The surface this nanobody covers on a ferredoxin from Methylococcaceae is a patch of beta strands, bordered by loops and a short helical stretch. The structures and outcomes that follow are all computed, with no binding experiment behind them.

Target sequence: MNLTILPSGRIVTVIGGTRLLVAITDAGESVTNECGGRSRCGTCHVVVHFGWRSLSKIRAKEREQLTQLSNATVLSRLACQAMLGAHDVTVELLPH

Starting binder: EVQLQESGGGLVQAGGSLRLSCAASGRTFRILPVGWFRQAPGKEREFVAEIRWRSGRTYYADSVKGRFTISRDNAKNTVYLQMNSLKPEDTAVYYCAALDRYDPTKEYWGQGTQVTVSS

Predicted structure:
Amino acid sequence: MNLTILPSGRIVTVIGGTRLLVAITDAGESVTNECGGRSRCGTCHVVVHFGWRSLSKIRAKEREQLTQLSNATVLSRLACQAMLGAHDVTVELLPH
Amino acid sequence: EVQLQESGGGLVQAGGSLRLSCAASGRTFRILPVGWFRQAPGKEREFVAEIRWRSGRTYYADSVKGRFTISRDNAKNTVYLQMNSLKPEDTAVYYCAALDRYDPTKEYWGQGTQVTVSS
Repeated sequence: MNLTILPSGRIVTVIGGTRLLVAITDAGESVTNECGGRSRCGTCHVVVHFGWRSLSKIRAKEREQLTQLSNATVLSRLACQAMLGAHDVTVELLPH
Repeated sequence: EVQLQESGGGLVQAGGSLRLSCAASGRTFRILPVGWFRQAPGKEREFVAEIRWRSGRTYYADSVKGRFTISRDNAKNTVYLQMNSLKPEDTAVYYCAALDRYDPTKEYWGQGTQVTVSS
């Protein structure tokens, strides 16, 4: 399946079950992740443009962290906690 | 059942131009065309371009930046893809992508229009 990373427009082939943050980082995108995937600073916050149903369900910890972000929407995910499924996904990296 | 109408595909020589259109029917504009994907034979469907409904911000795949331009006519609920400097590598079925106005996690797709670029 393909992961598209915006705004750069980079497209990479990934395997289902890959954590979204790992796929983004392996694609060579410079995403600030100072929290080491623990979402303390919200730096792994992304917005899903397409392929929402290909991502793992939002669990309680992720939902709690998302509700504390002032810029989160219904399409927001934390890349450190979202896993890729079997279908193409398009995400946008937010300003660092 | 899908109410997206794609048009503008066809055969063109390399270096040429085509303009794709995708209109959604309906008085409430529930289905909002916002983007284009493409699929070449034997390849996975890939993102081409998107324009956000409310902000008008545009996004492009690296492979098409500078050559393709997406635009939207909100009054007609129609999205366009102007494709310039076409290459044989652009040969694919192009699919219109649309969002649901009330459930942004839902996605809708057109039937596709063939674009063939001959060398």

Numbering runs sequentially along each chain rather than by an antibody scheme. Every mutation is made in the binder, and each variant is built on and compared with the running best, initially the starting design.

How do T to I at position 105 and K to D at position 106 change affinity?

Prediction: They probably lower it sharply, and both are dropped. In CDR3, T105 only grazes target W52 and R53, and K106 has no steady contact. The variant has no reliable pose, which these sparse contacts do not explain.

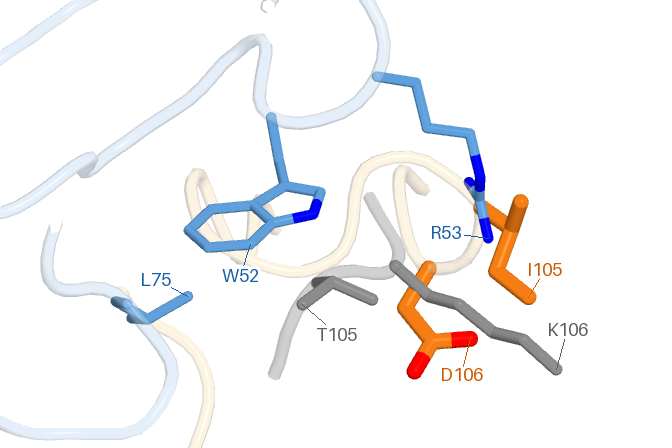
Mutations T to I at 105 and K to D at 106 are overlaid on the earlier pose, with old side chains gray, new ones orange and target W52, R53 and L75 blue. Each close-up shows one of several predicted models, with close polar atoms joined by dashes; the discussion ignores those that don't recur across predictions.

Can you say whether L to R at position 99 raises binding?

Prediction: It does, and R99 joins the running best. This CDR3 leucine only brushes target H49 and F50. Arginine lies against both and target L75, and hydrogen-bonds to the H49 backbone, although binder P104 loses touch with target V74. The longer chain and polar tip plausibly reach what leucine cannot.

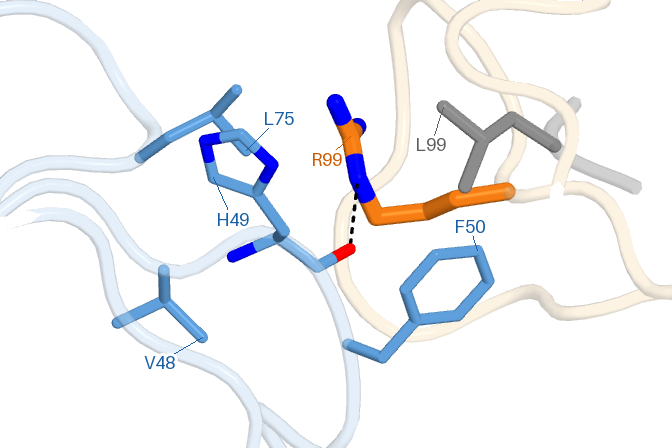
L to R at 99 is shown with target H49, F50 and L75.

How would you rate T to V at position 105: helps, hurts, or neutral?

Prediction: Neutral, so threonine stays. T105 now rests against target R53. The similarly sized valine also touches target W52, to no evident benefit.

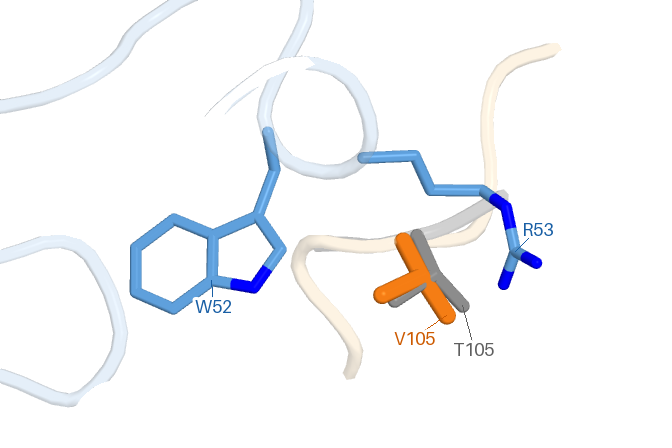
T to V at 105 is shown with target W52 and R53.

Would R to Y at position 99 with P to I at position 104 hurt binding?

Prediction: Yes, badly, and neither is kept. In the running best, R99 bonds to the target backbone while P104 in CDR3 sits against target W52 and L75. The variant cannot be placed with confidence, and either mutation could be responsible.

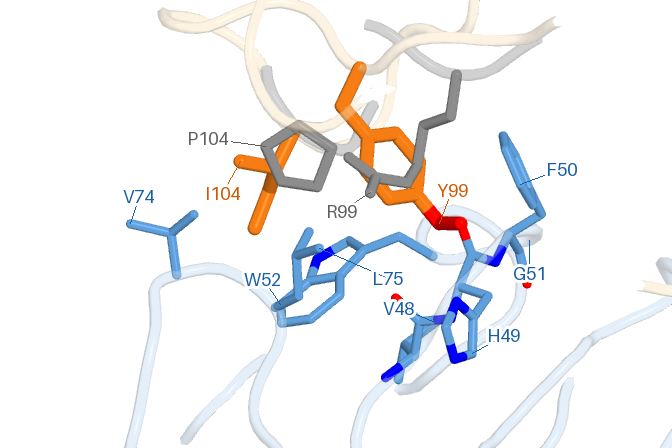
R to Y at 99 and P to I at 104 appear with target H49, F50, W52 and L75.

How do P to K at position 33 and R to Q at position 99 change affinity?

Prediction: They probably lower it greatly, so both are discarded. P33 in CDR1 and R99 both touch target F50, and no dependable pose emerges without them. Glutamine may be too short to replace arginine, but its effect is not isolated.

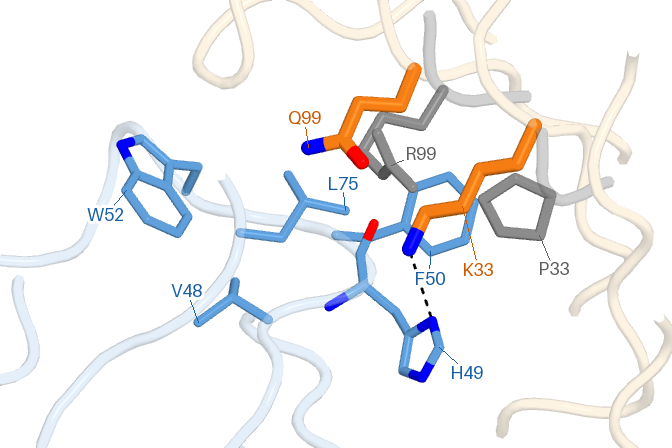
P to K at 33 and R to Q at 99 appear with target H49, F50 and L75.

Does R to W at position 57 raise binding?

Prediction: It doesn't; it lowers it, and R57 stays. This CDR2 arginine forms a salt bridge with target E92, whereas the uncharged tryptophan finds no lasting partner. A new bridge from binder R45 to target D88 apparently fails to compensate.

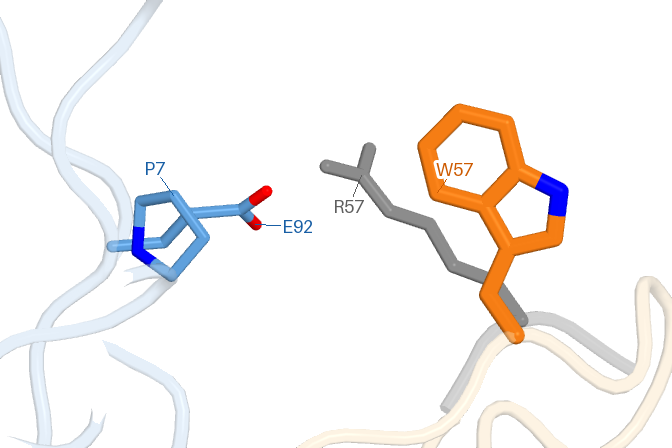
R to W at 57 is shown with target P7 and E92.

Does pairing T to Q at position 105 with E to D at position 107 help, hurt, or do neither?

Prediction: It hurts severely, leaving no credible pose, and is dropped. E107 in CDR3 leans on target F50 and hydrogen-bonds to the backbone of target G51, while T105 touches target R53. Aspartate keeps the charge but may lack the reach, though this pair alone cannot settle that.

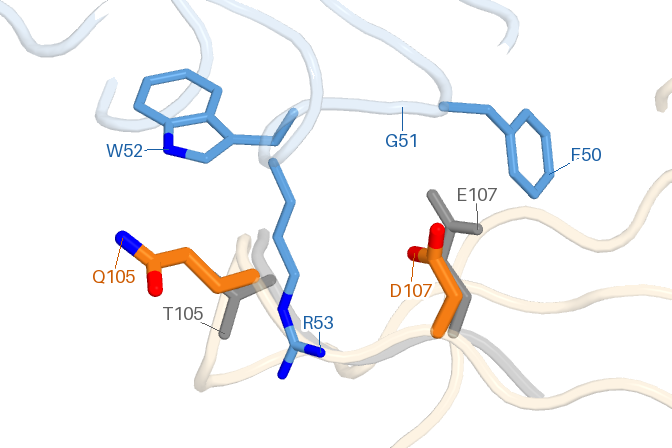
T to Q at 105 and E to D at 107 appear with target F50, G51, W52 and R53.

Would P to F at position 33 with E to W at position 107 weaken the binder's hold?

Prediction: Yes, greatly, and the running best stands. Both original residues contact target F50. Two bulky rings might crowd it, and glutamate's bond to the target backbone is forfeited, but there is no trustworthy pose to check.

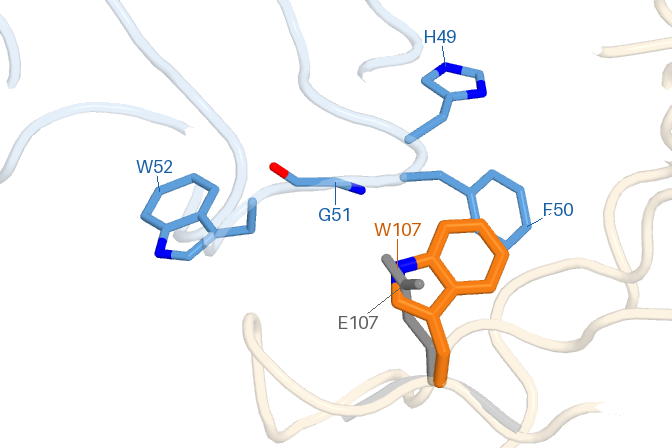
E to W at 107 is overlaid on the earlier pose near target F50, G51 and W52.

How does Y to R at position 59 change affinity?

Prediction: It probably lowers it steeply, so tyrosine stays. Y59 in CDR2 nestles against target L6, P7, H49 and E92, and hydrogen-bonds to that glutamate. Arginine could in principle pair with the acid, yet gives no reliable pose, suggesting that the ring's fit matters.

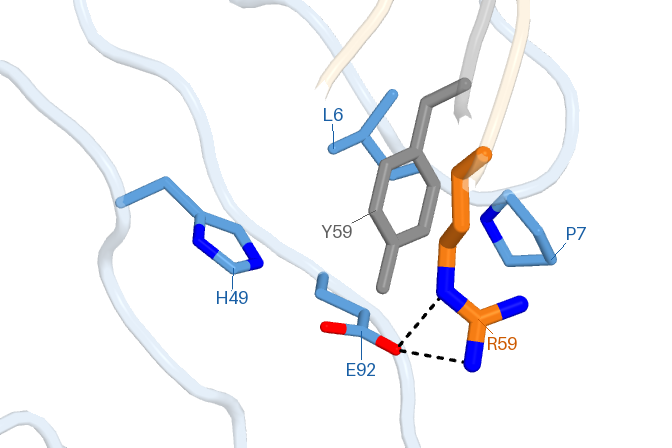
Y to R at 59 is shown with target L6, P7, H49 and E92.

Can you say whether Y to D at position 59 raises binding?

Prediction: It doesn't; binding falls sharply, and the mutation is rejected. The pose is uncertain, but aspartate presumably gives up the ring's packing and brings a negative charge near target E92.

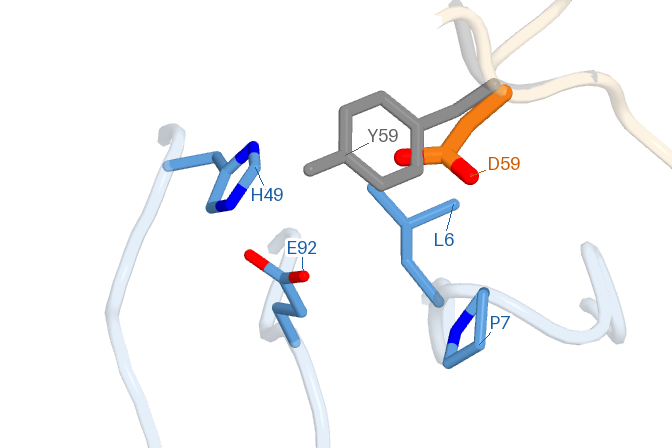
Y to D at 59 is overlaid on the earlier pose near target L6, P7, H49 and E92.

How would you rate E to Y at position 50: helps, hurts, or neutral?

Prediction: Neutral, so glutamate remains. Either residue at this CDR2 site touches and hydrogen-bonds to target H49. Tyrosine adds contact with target F50, and binder F47 reaches target T90. Losses may offset this: binder P33 leaves target F50, and binder E44 loses contacts with target M1 and N2.

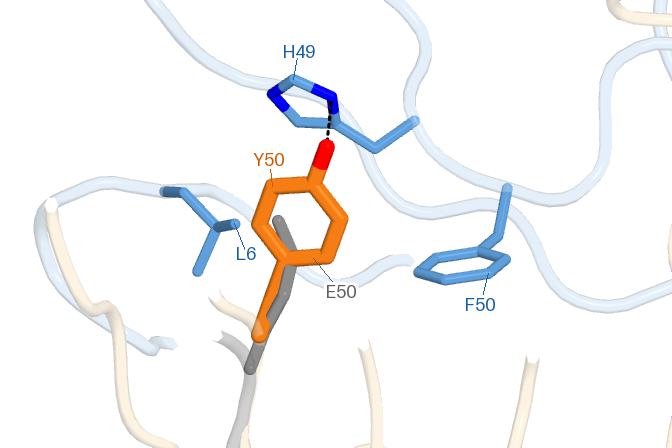
E to Y at 50 is shown with target L6, H49 and F50.

Would R to S at position 30 with T to Q at position 105 hurt binding?

Prediction: No, it should help, and both enter the running best. Position 30 in CDR1 has no steady contact before or after, while Q105 touches target W52 as well as R53. Elsewhere, binder R45 forms a salt bridge with target D88, and binder F47 and E50 gain contact with target T90 and F50 respectively. Binder E44 loses its hydrogen bonds to the target backbone but escapes the like charge of target D88.

Neither mutation can claim the gain alone. Still, the tolerance for Q105 points to D107 as the likelier problem in their earlier pairing.

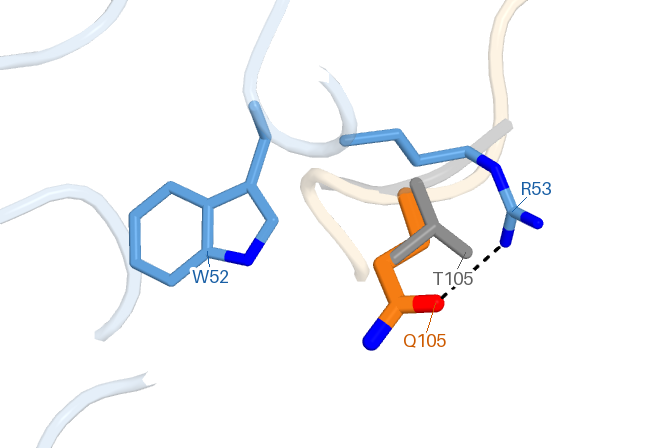
T to Q at 105 is shown with target W52 and R53.

How do Y to E at position 59 and R to I at position 99 change affinity?

Prediction: They probably lower it drastically, and neither is kept. They remove the ring lying against target L6 and P7 and the side chain bonding to the backbone of target H49. Either loss could explain why no convincing pose remains.

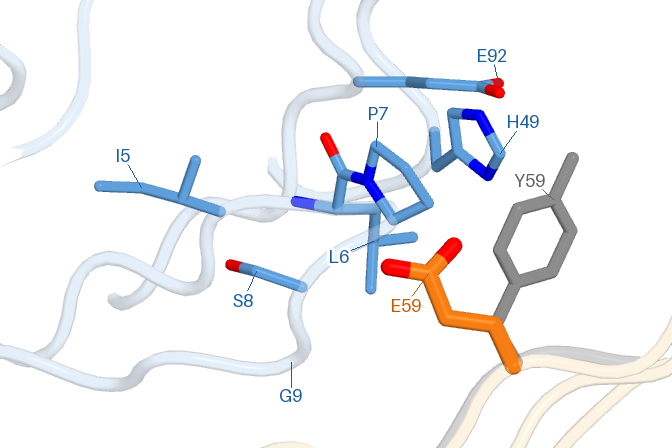
Y to E at 59 is overlaid on the earlier pose near target L6, P7, H49 and E92.

Do P to T at position 33 and E to K at position 50 raise binding?

Prediction: They don't; they lower it greatly and are discarded. Binder P33 and E50 both touch target F50, and the glutamate hydrogen-bonds to target H49. Reversing its charge may break that bond, but with paired mutations and no reliable pose the cause stays open.

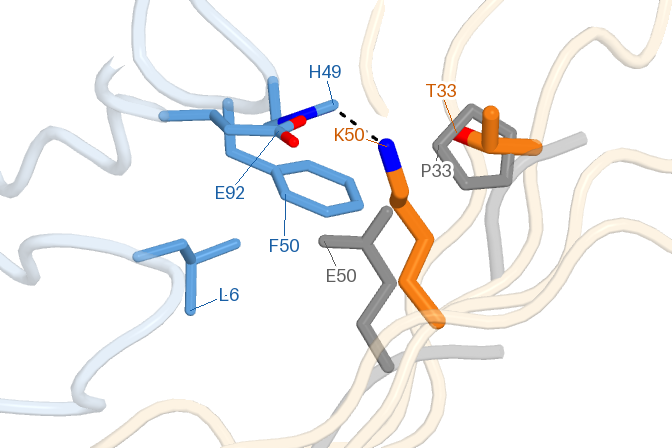
P to T at 33 and E to K at 50 appear with target H49, F50 and E92.

Is P to R at position 33 helpful, harmful, or neutral?

Prediction: Helpful, and R33 is carried forward. Proline's contact with target F50 gives way to packing and a hydrogen bond with target H49. Binder D62 and P104 also gain contact with target G9 and V74 respectively, and binder E107 bonds to the backbone of target W52. Proline thus seems dispensable, so earlier losses involving this position may reflect the particular replacements or their partner mutations.

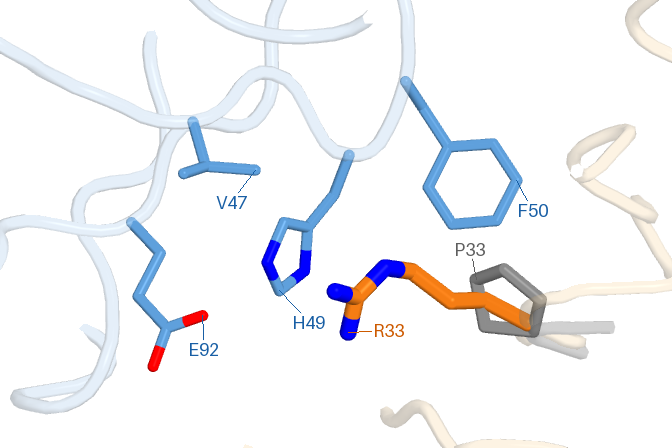
P to R at 33 is shown with target V47, H49, F50 and E92.

Would Q to W at position 105 hurt how this binder sticks?

Prediction: No, it likely has no real effect, and glutamine stays. Q105 now only skims target W52 and R53. Tryptophan presses against both, and its backbone hydrogen-bonds to the latter, yet extra contact here seems to count for little.

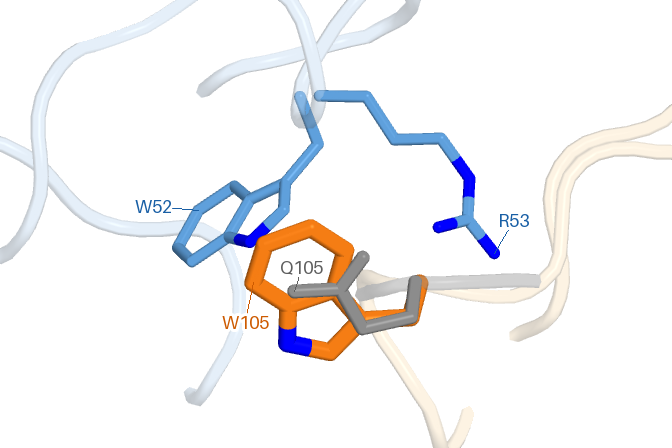
Q to W at 105 is shown with target W52 and R53.

How does Y to N at position 59 change affinity?

Prediction: It probably lowers it sharply, so Y59 is retained. Asparagine is uncharged and can hydrogen-bond, but still yields no dependable pose. The missing ring against target L6, P7 and H49 is a plausible cause common to every replacement tried here.

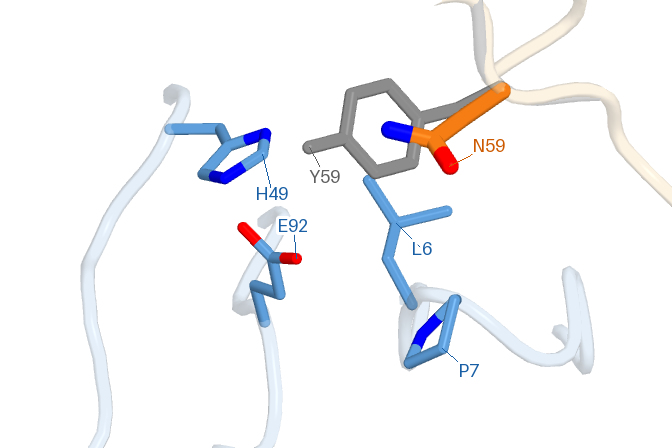
Y to N at 59 is shown with target L6, P7, H49 and E92.

The best design overall carries R to S at position 30, P to R at position 33, L to R at position 99 and T to Q at position 105. It is predicted to bind far better than the start, with a confidently modelled interface.

Final binder: EVQLQESGGGLVQAGGSLRLSCAASGRTFSILRVGWFRQAPGKEREFVAEIRWRSGRTYYADSVKGRFTISRDNAKNTVYLQMNSLKPEDTAVYYCAARDRYDPQKEYWGQGTQVTVSS

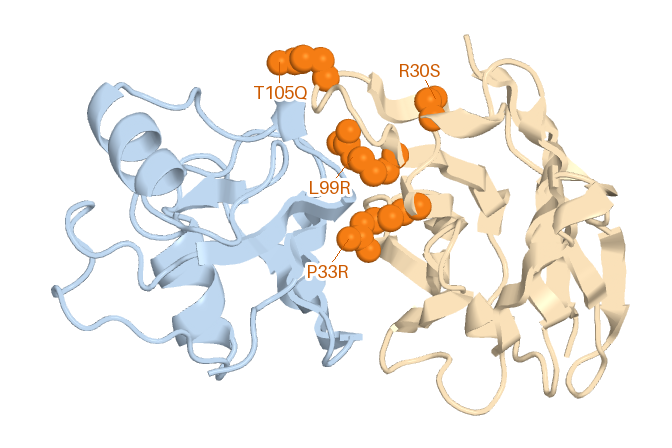
The whole final complex shows the target in pale blue and the binder in pale orange, with side chains changed from the start as orange spheres.

For this target, the predictions favor surrounding its H49 and F50 with long side chains that both pack and hydrogen-bond: arginine at binder positions 33 and 99, glutamate at 107, and glutamate or tyrosine at 50. They also favor tyrosine at 59, covering target L6 and P7, and arginine at 57, pairing with target E92. Binder framework residues F37, R45 and F47 add modelled contacts, though no mutation tests them.

Binder position 105 accepts varied side chains, with little predicted reward for bulk. The predictions argue against trading the ring at 59 for a charged or small polar group, or giving up the salt bridge at 57. More tentatively, since the evidence comes from paired mutations, they discourage replacing R99, shortening or enlarging E107, and putting lysine at binder position 50.